Client: A loop proline, just ahead of a helix, marks my site on a bacterial HTH arsR-type domain-containing protein. My binder is an antibody Fv.

Target: MKKTASAFKAIGEPNRLKIVELLSSGEKCVCEIEAALDLPQNLVSHHLRVLREADLITVCCEAQWKHYSLNKKSINSLAKNLQNLTHKKCSNISPRKSCTL

Starting design: VH: DVQLQESGPSLVKPSQTLSLTCSVTGDVDPRDSVSWIRKFPGNRLEYMGYVDYRDKTFYNPSLKSRISITRDTSKNQYYLDLNSVTTEDTATYYCANSEFDYWGQGTLVTVSA VL: DIVLTQSPATLSVTPGNSVSLSCRASQSISYLLHWYQQKSHESPRLLIKYATERMSGIPSRFSGSGSGTDFTLSINSVETEDFGMYFCQQLQTLPFTFGGGTKLEIK

Here is the predicted structure of the unmutated complex.
Amino acid sequence: MKKTASAFKAIGEPNRLKIVELLSSGEKCVCEIEAALDLPQNLVSHHLRVLREADLITVCCEAQWKHYSLNKKSINSLAKNLQNLTHKKCSNISPRKSCTL
Amino acid sequence: DVQLQESGPSLVKPSQTLSLTCSVTGDVDPRDSVSWIRKFPGNRLEYMGYVDYRDKTFYNPSLKSRISITRDTSKNQYYLDLNSVTTEDTATYYCANSEFDYWGQGTLVTVSA
Amino acid sequence: DIVLTQSPATLSVTPGNSVSLSCRASQSISYLLHWYQQKSHESPRLLIKYATERMSGIPSRFSGSGSGTDFTLSINSVETEDFGMYFCQQLQTLPFTFGGGTKLEIK
């Protein structure tokens, strides 16, 4: 449960969600990601680090350039965990509890 | 590790252009960017702006378009130009890398007639 | 511009005691805040990045906390080498503004 919450916190930020969207079409070099985001370089680097540490993206280095890809297994698992919450059945018919102050 | 060092004149007359150089040495990342920050008398810090490896810039609007930040990648040098200075531009000027984990030692620039 | 208000302006402490320094933002900056130490005639030294992440080489007696608008730098068992100025910087919105600083001095 803590891992699931951490993953949602990682993608629940507009810039990090935009990075995930950019990588949906395939591997991108860090320069392509920086060009697509309207942010200073240090913030882009920070957001990529947060996503990598949450295991939502992977990095491969070639020469001096980093290339990023979605971790589709991790992202699909996160989506499945959320979907499972909507498929739970009520376990029984319990009397409504009265709330007192 | 990287080292940054500011250089330039320590005294500039009002209405002139203040020009400083930040030299970057050591394990230099050619994709890094450099920010300029100044500290006024009385310990107030002001973020001035940056230039990145694509020559993209940001300039603090408080400087009223008096500022220009440029770079020379062949020399690993970054340049600050501040036009039409007044005594209120007297400060210690710093350059720092994009992550702000490396700063130059600072250079005091006095604007005086 | 986002205004960062640091308090107190001066904090007098006897070595060995613990202190907390406050940085309050005029609007939410999420967790995007850096803490710096600056001693006389030196450049700023990054202590804590992104509110809570202590930089390599920074003693464990330094810690950062907070989010949104209220942030705290804590120093447990202050040592004589810790006296100096402390600044916060927000990284949510350009320009990346700084707080007015807190002077930590010996009591």

Consultant: Every structure and outcome here is a computed prediction rather than a measurement. Binder residues carry HC or LC, for heavy or light chain, and are numbered sequentially along each; unprefixed residues are the target's. Your proline, P40, starts against HC Y50, LC L94 and LC F96.

Client: How is the thermodynamic favourability of binding affected by HC K56Y + LC Y50Q + LC L94Y?

Consultant: It is predicted to fall sharply. The mutations remove the charge pairing with D38 and the ring against H46, and enlarge a side chain beside P40. No reliable pose emerges, so the cause is unclear.

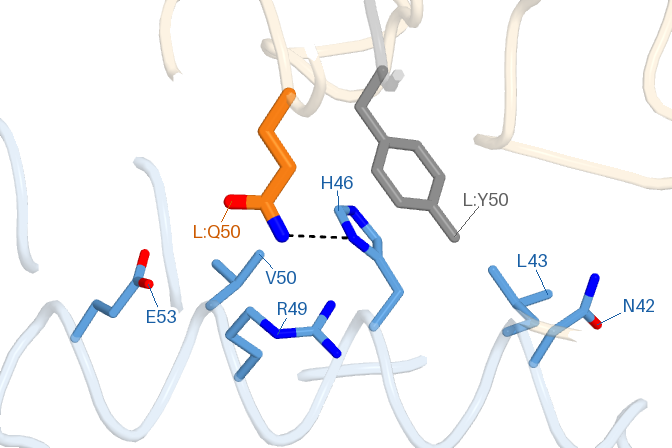
LC Y50Q, old side chain gray and new orange, with target residues including L43, H46 and R49 in blue. Here and below, any dashes link polar atoms that lie close in one sampled model; a bond that most other predictions lack is treated as absent in the text.

Client: Does HC Y50W sacrifice binding strength?

Consultant: Yes, predicted strength drops. The larger CDR-H2 ring reaches D38 and L39 as well as P40, but the pose shifts, and HC R31 and HC S33 lose their hydrogen bonds to Q41. The added bulk probably displaces them.

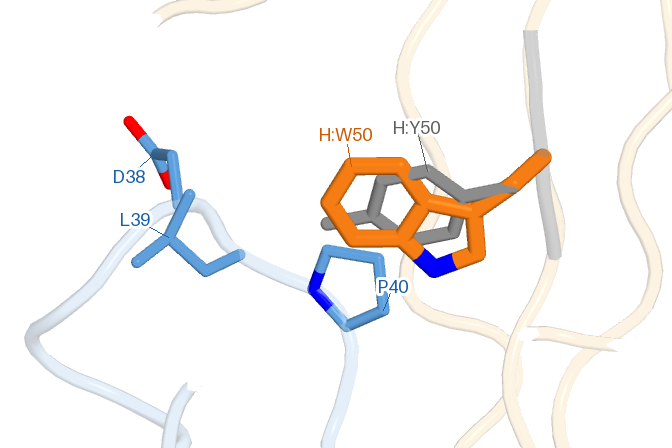
HC Y50W beside D38, L39 and P40, with the old binder overlaid on the new pose.

Client: What's the verdict on HC D29S + HC S98N + HC E99D?

Consultant: Neutral, with predicted binding about unchanged. HC N98 in CDR-H3 settles against N42, while HC S33 loses its hydrogen bonds to Q41, so gains and losses may cancel. The starting design stays.

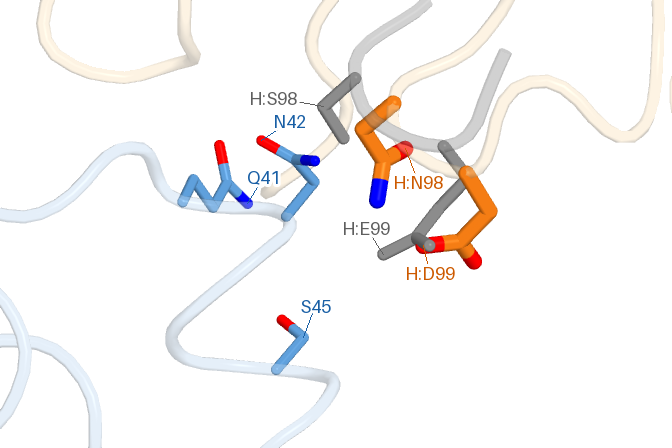
HC S98N + HC E99D with Q41, N42 and S45.

Client: Will the target be bound less tightly after HC D52N + HC S98N + LC Y31E + LC L94T?

Consultant: No, more tightly by prediction, making this the best design so far. LC E31 in CDR-L1 turns tyrosine's hydrogen bond to R16 into a salt bridge and keeps the H46 contacts. HC N98 gains a backbone hydrogen bond to N42, LC T94 gives up P40, and the pose shifts. Charge pairing plausibly helps, but no mutation earns sole credit.

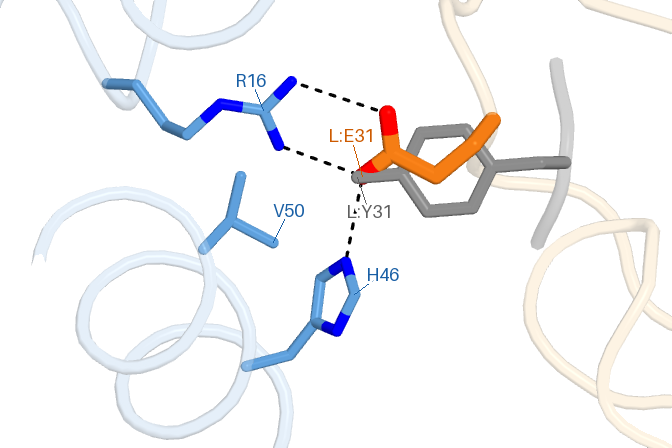
LC Y31E with R16, H46 and V50.

Client: From there, how does HC P30E + HC V34P + HC E99D affect the favourability of binding?

Consultant: It goes up in the prediction, and all three carry forward. The shorter HC D99 adds a hydrogen bond to N42, and HC F58 now meets D38. Neither CDR-H1 mutation makes a lasting target contact, though they might reshape that loop.

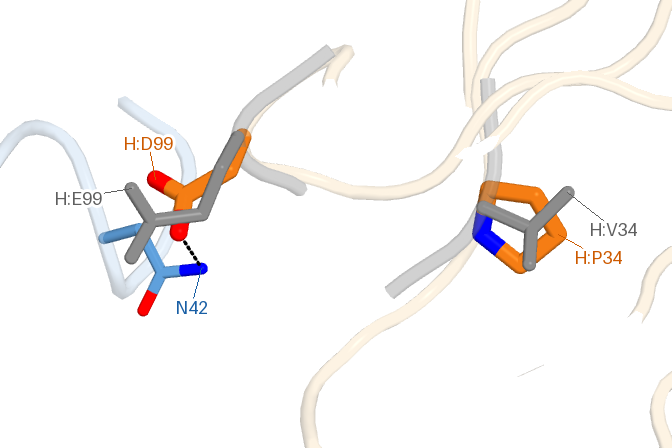
HC E99D + HC V34P with N42.

Client: Does LC M55V cost any strength?

Consultant: No, predicted strength is roughly preserved. Neither side chain at this CDR-L2 position engages the target, and the mutation is not kept.

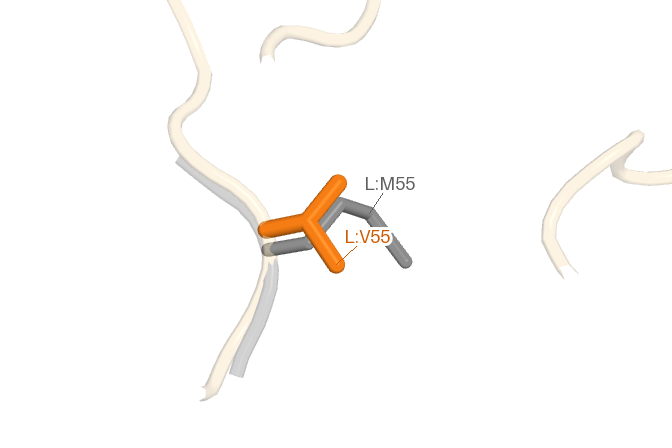
LC M55V, with no target residue near enough to draw.

Client: What's your verdict on HC F58R + LC S30R + LC Y50T?

Consultant: Unfavourable, with much weaker binding expected. The original residues lie against D38, E13, and L43 and H46, respectively. Arginines near acidic residues sound attractive, but there is no trustworthy pose to show them pairing.

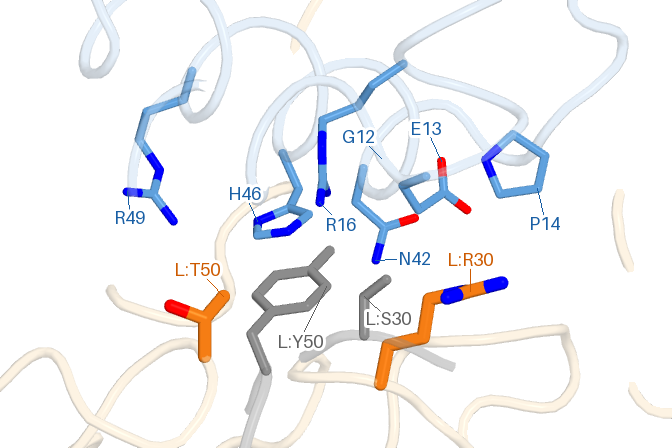
LC Y50T + LC S30R with E13, R16, H46 and R49.

Client: Will the target be held less tightly after LC L32P?

Consultant: Yes, far less tightly, as modelled. This CDR-L1 leucine rests against E13 and H47, whereas proline only grazes L43. LC Q92 also loses its backbone hydrogen bond to N15. Proline probably both removes packing and distorts the loop.

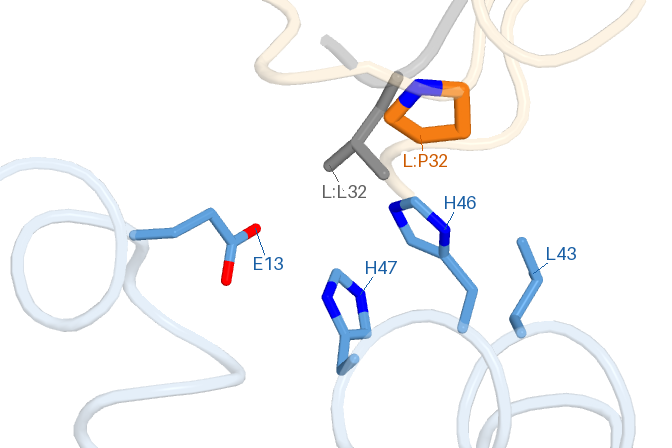
LC L32P with E13, L43, H46 and H47.

Client: What happens to the favourability of binding with HC D99N + LC S30K + LC Y50H?

Consultant: The prediction is a steep fall. The replaced residues hydrogen-bond to N42 and touch E13, L43 and H46. Histidine may be a poor substitute for tyrosine's larger ring, but without a dependable pose that remains a guess.

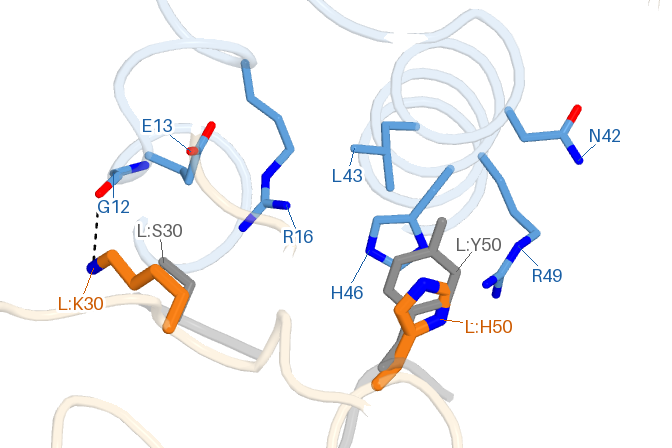
LC Y50H + LC S30K with E13, L43 and H46.

Client: Does LC R54L sacrifice strength?

Consultant: No, computed strength stays about level. This CDR-L2 position has no stable target contact before or after, and we keep the arginine.

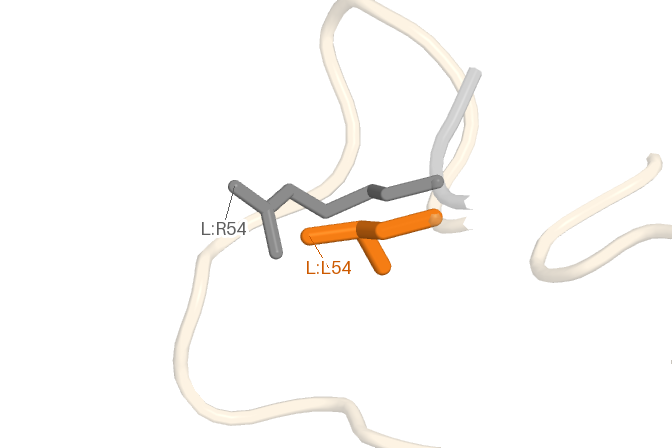
LC R54L, with no target residue within drawing range.

Client: And the verdict on HC Y50V + LC E31V + LC Q92F + LC F96Y?

Consultant: Unfavourable: predicted binding is far weaker. The mutations remove the acid paired with R16 and the amide bonded to E13, and alter both rings around P40. The binder cannot be placed reliably, and these effects cannot be separated.

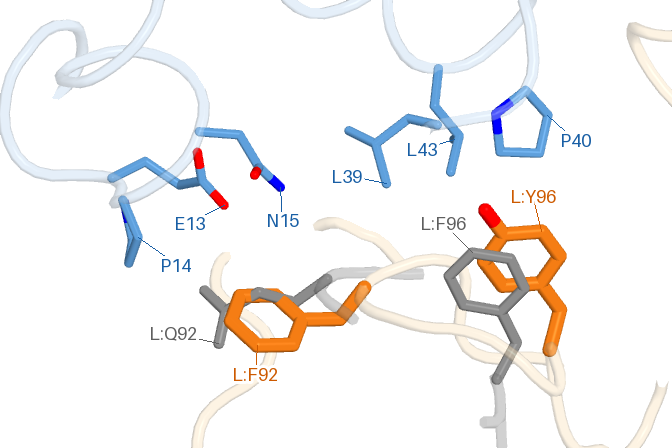
LC F96Y + LC Q92F with E13, N15, P40 and L43.

Client: Will binding be looser after HC R31G + LC Y50P + LC Q92V?

Consultant: Yes, it is expected to be much looser. In the best design so far, HC R31 forms a salt bridge with E34 and a hydrogen bond to Q41, and glycine has no side chain to offer. The LC Y50 ring and LC Q92 amide go too, and no convincing pose results.

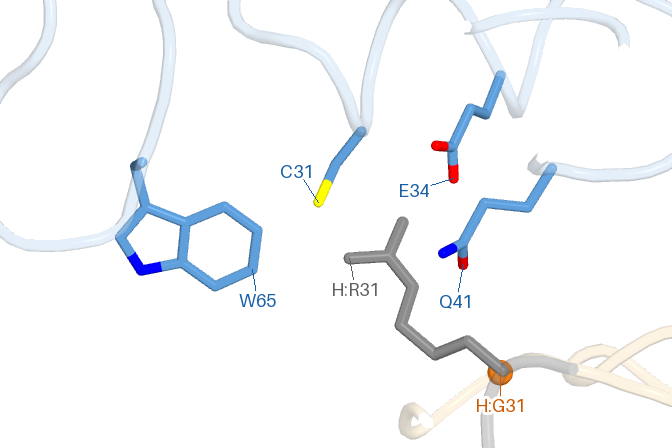
HC R31G with C31, E34, Q41 and W65, the variant overlaid on the earlier pose.

Client: How is thermodynamic favourability affected by HC D29S alone?

Consultant: It is predicted to rise, giving a new best design so far. The aspartate only brushes Q41, and serine makes no lasting contact. Nearby, however, HC E30 gains a hydrogen bond to N42 and HC D32 one to the Q41 backbone, although HC Y53 loses its bond to E34. Removing a charge may let this acidic CDR-H1 loop settle. The earlier neutral design containing this mutation suggests that context matters.

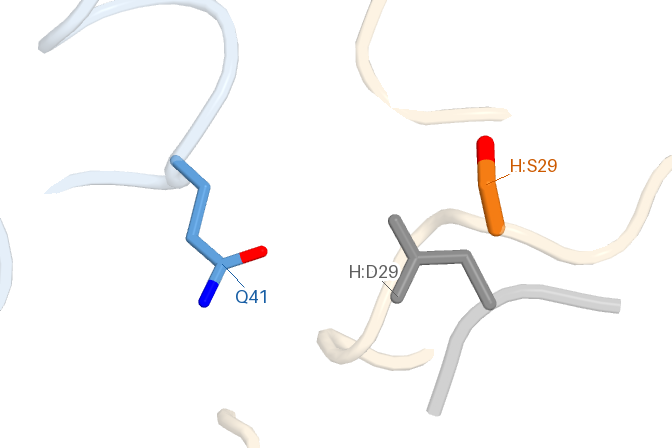
HC D29S with Q41.

Client: Does HC Y50F + HC D99S + LC S30G give up strength?

Consultant: No, modelled strength is about the same, and the mutations are not kept. Phenylalanine still covers P40, suggesting the hydroxyl is dispensable. Contact with N42 and E13 thins, perhaps offset by HC Y53 regaining its bond to E34.

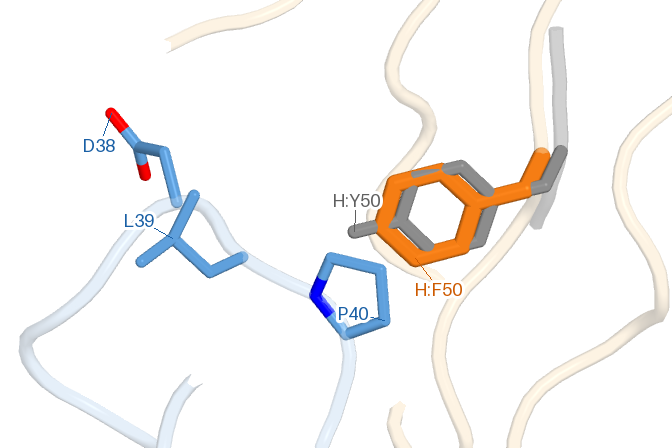
HC Y50F with D38, L39 and P40.

Client: What's the verdict on HC Y53N + LC L32I + LC Y50P?

Consultant: Unfavourable, with a large predicted loss. LC I32 keeps H47 but loses E13, and LC P50 keeps H46 but loses L43. The salt bridge from LC E53 to R49 also disappears. HC Y53 has little contact to lose, so the LC mutations look the likelier cause.

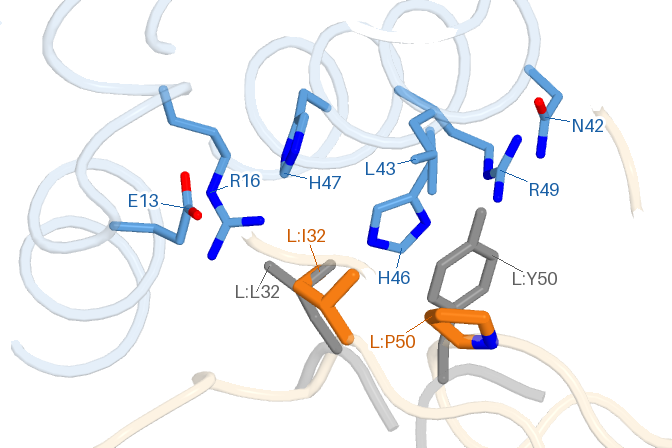
LC L32I + LC Y50P with E13, L43, H46, H47 and R49.

Client: Will the target be bound less tightly after HC E30P + LC S30D + LC E31D?

Consultant: Yes, much less tightly by prediction. The shorter LC D31 still hydrogen-bonds to H46 but loses its packing there and its salt bridge with R16, which LC D30 takes over. The CDR-H1 hydrogen bonds to N42 and the Q41 backbone vanish. Keeping an acid on R16 is apparently not enough.

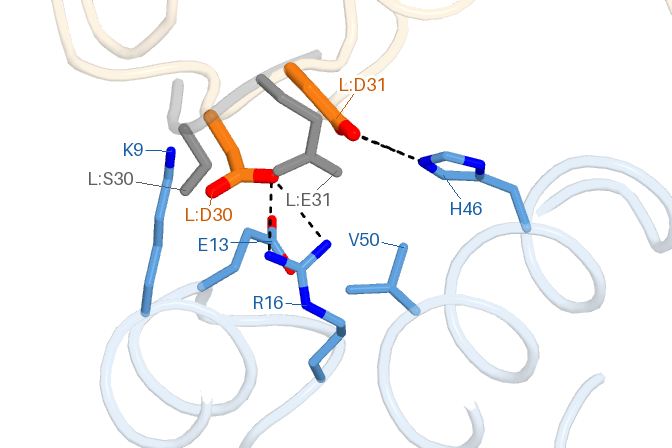
LC E31D + LC S30D with E13, R16 and H46.

Client: How does favourability respond to HC Y50H + LC Y50P + LC F96L?

Consultant: It drops steeply in the prediction. HC H50 and LC L96 let go of P40, LC P50 only skims L43 and H46, and the pose moves. The smaller side chains probably cannot cover this largely nonpolar patch.

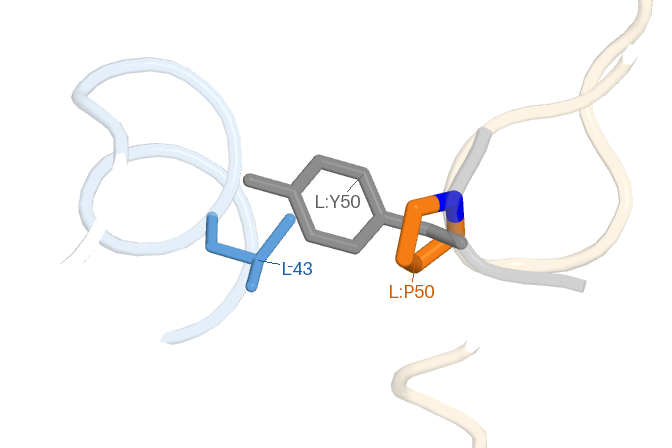
LC Y50P with L43, the old binder overlaid on the new pose.

Client: Which design is best overall?

Consultant: The one carrying HC D29S + HC P30E + HC V34P + HC D52N + HC S98N + HC E99D + LC Y31E + LC L94T. It is predicted to bind far better than the start, with a confidently modelled interface.

Final design: VH: DVQLQESGPSLVKPSQTLSLTCSVTGDVSERDSPSWIRKFPGNRLEYMGYVNYRDKTFYNPSLKSRISITRDTSKNQYYLDLNSVTTEDTATYYCANNDFDYWGQGTLVTVSA VL: DIVLTQSPATLSVTPGNSVSLSCRASQSISELLHWYQQKSHESPRLLIKYATERMSGIPSRFSGSGSGTDFTLSINSVETEDFGMYFCQQLQTTPFTFGGGTKLEIK

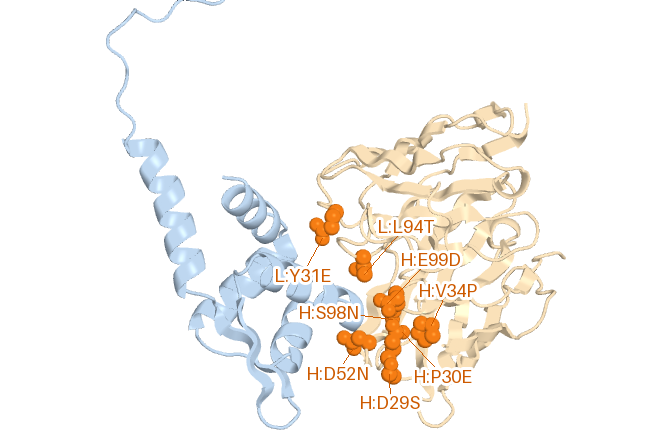
The final complex, target pale blue and binder pale orange, with side chains that differ from the start as orange spheres.

Client: So what does this target want from a binder?

Consultant: The predictions favour aromatic rings around P40 and L43: tyrosine or phenylalanine at HC position 50, plus LC F96. They favour LC L32 against E13 and H47, and LC Y50 against L43 and H46. Every design replacing that tyrosine fares far worse, though none changes it alone.

Around this core they favour complementary charges: LC E31 for R16, LC E53 for R49, HC R31 for E34, and HC R54 and HC K56 for D38. Hydrogen bonds run from HC E30 to N42, HC D32 to Q41, and LC Q92 to E13 and N15.

They argue against tryptophan at HC position 50 and proline at LC position 32 and, less certainly, against shrinking the central rings or shortening LC E31.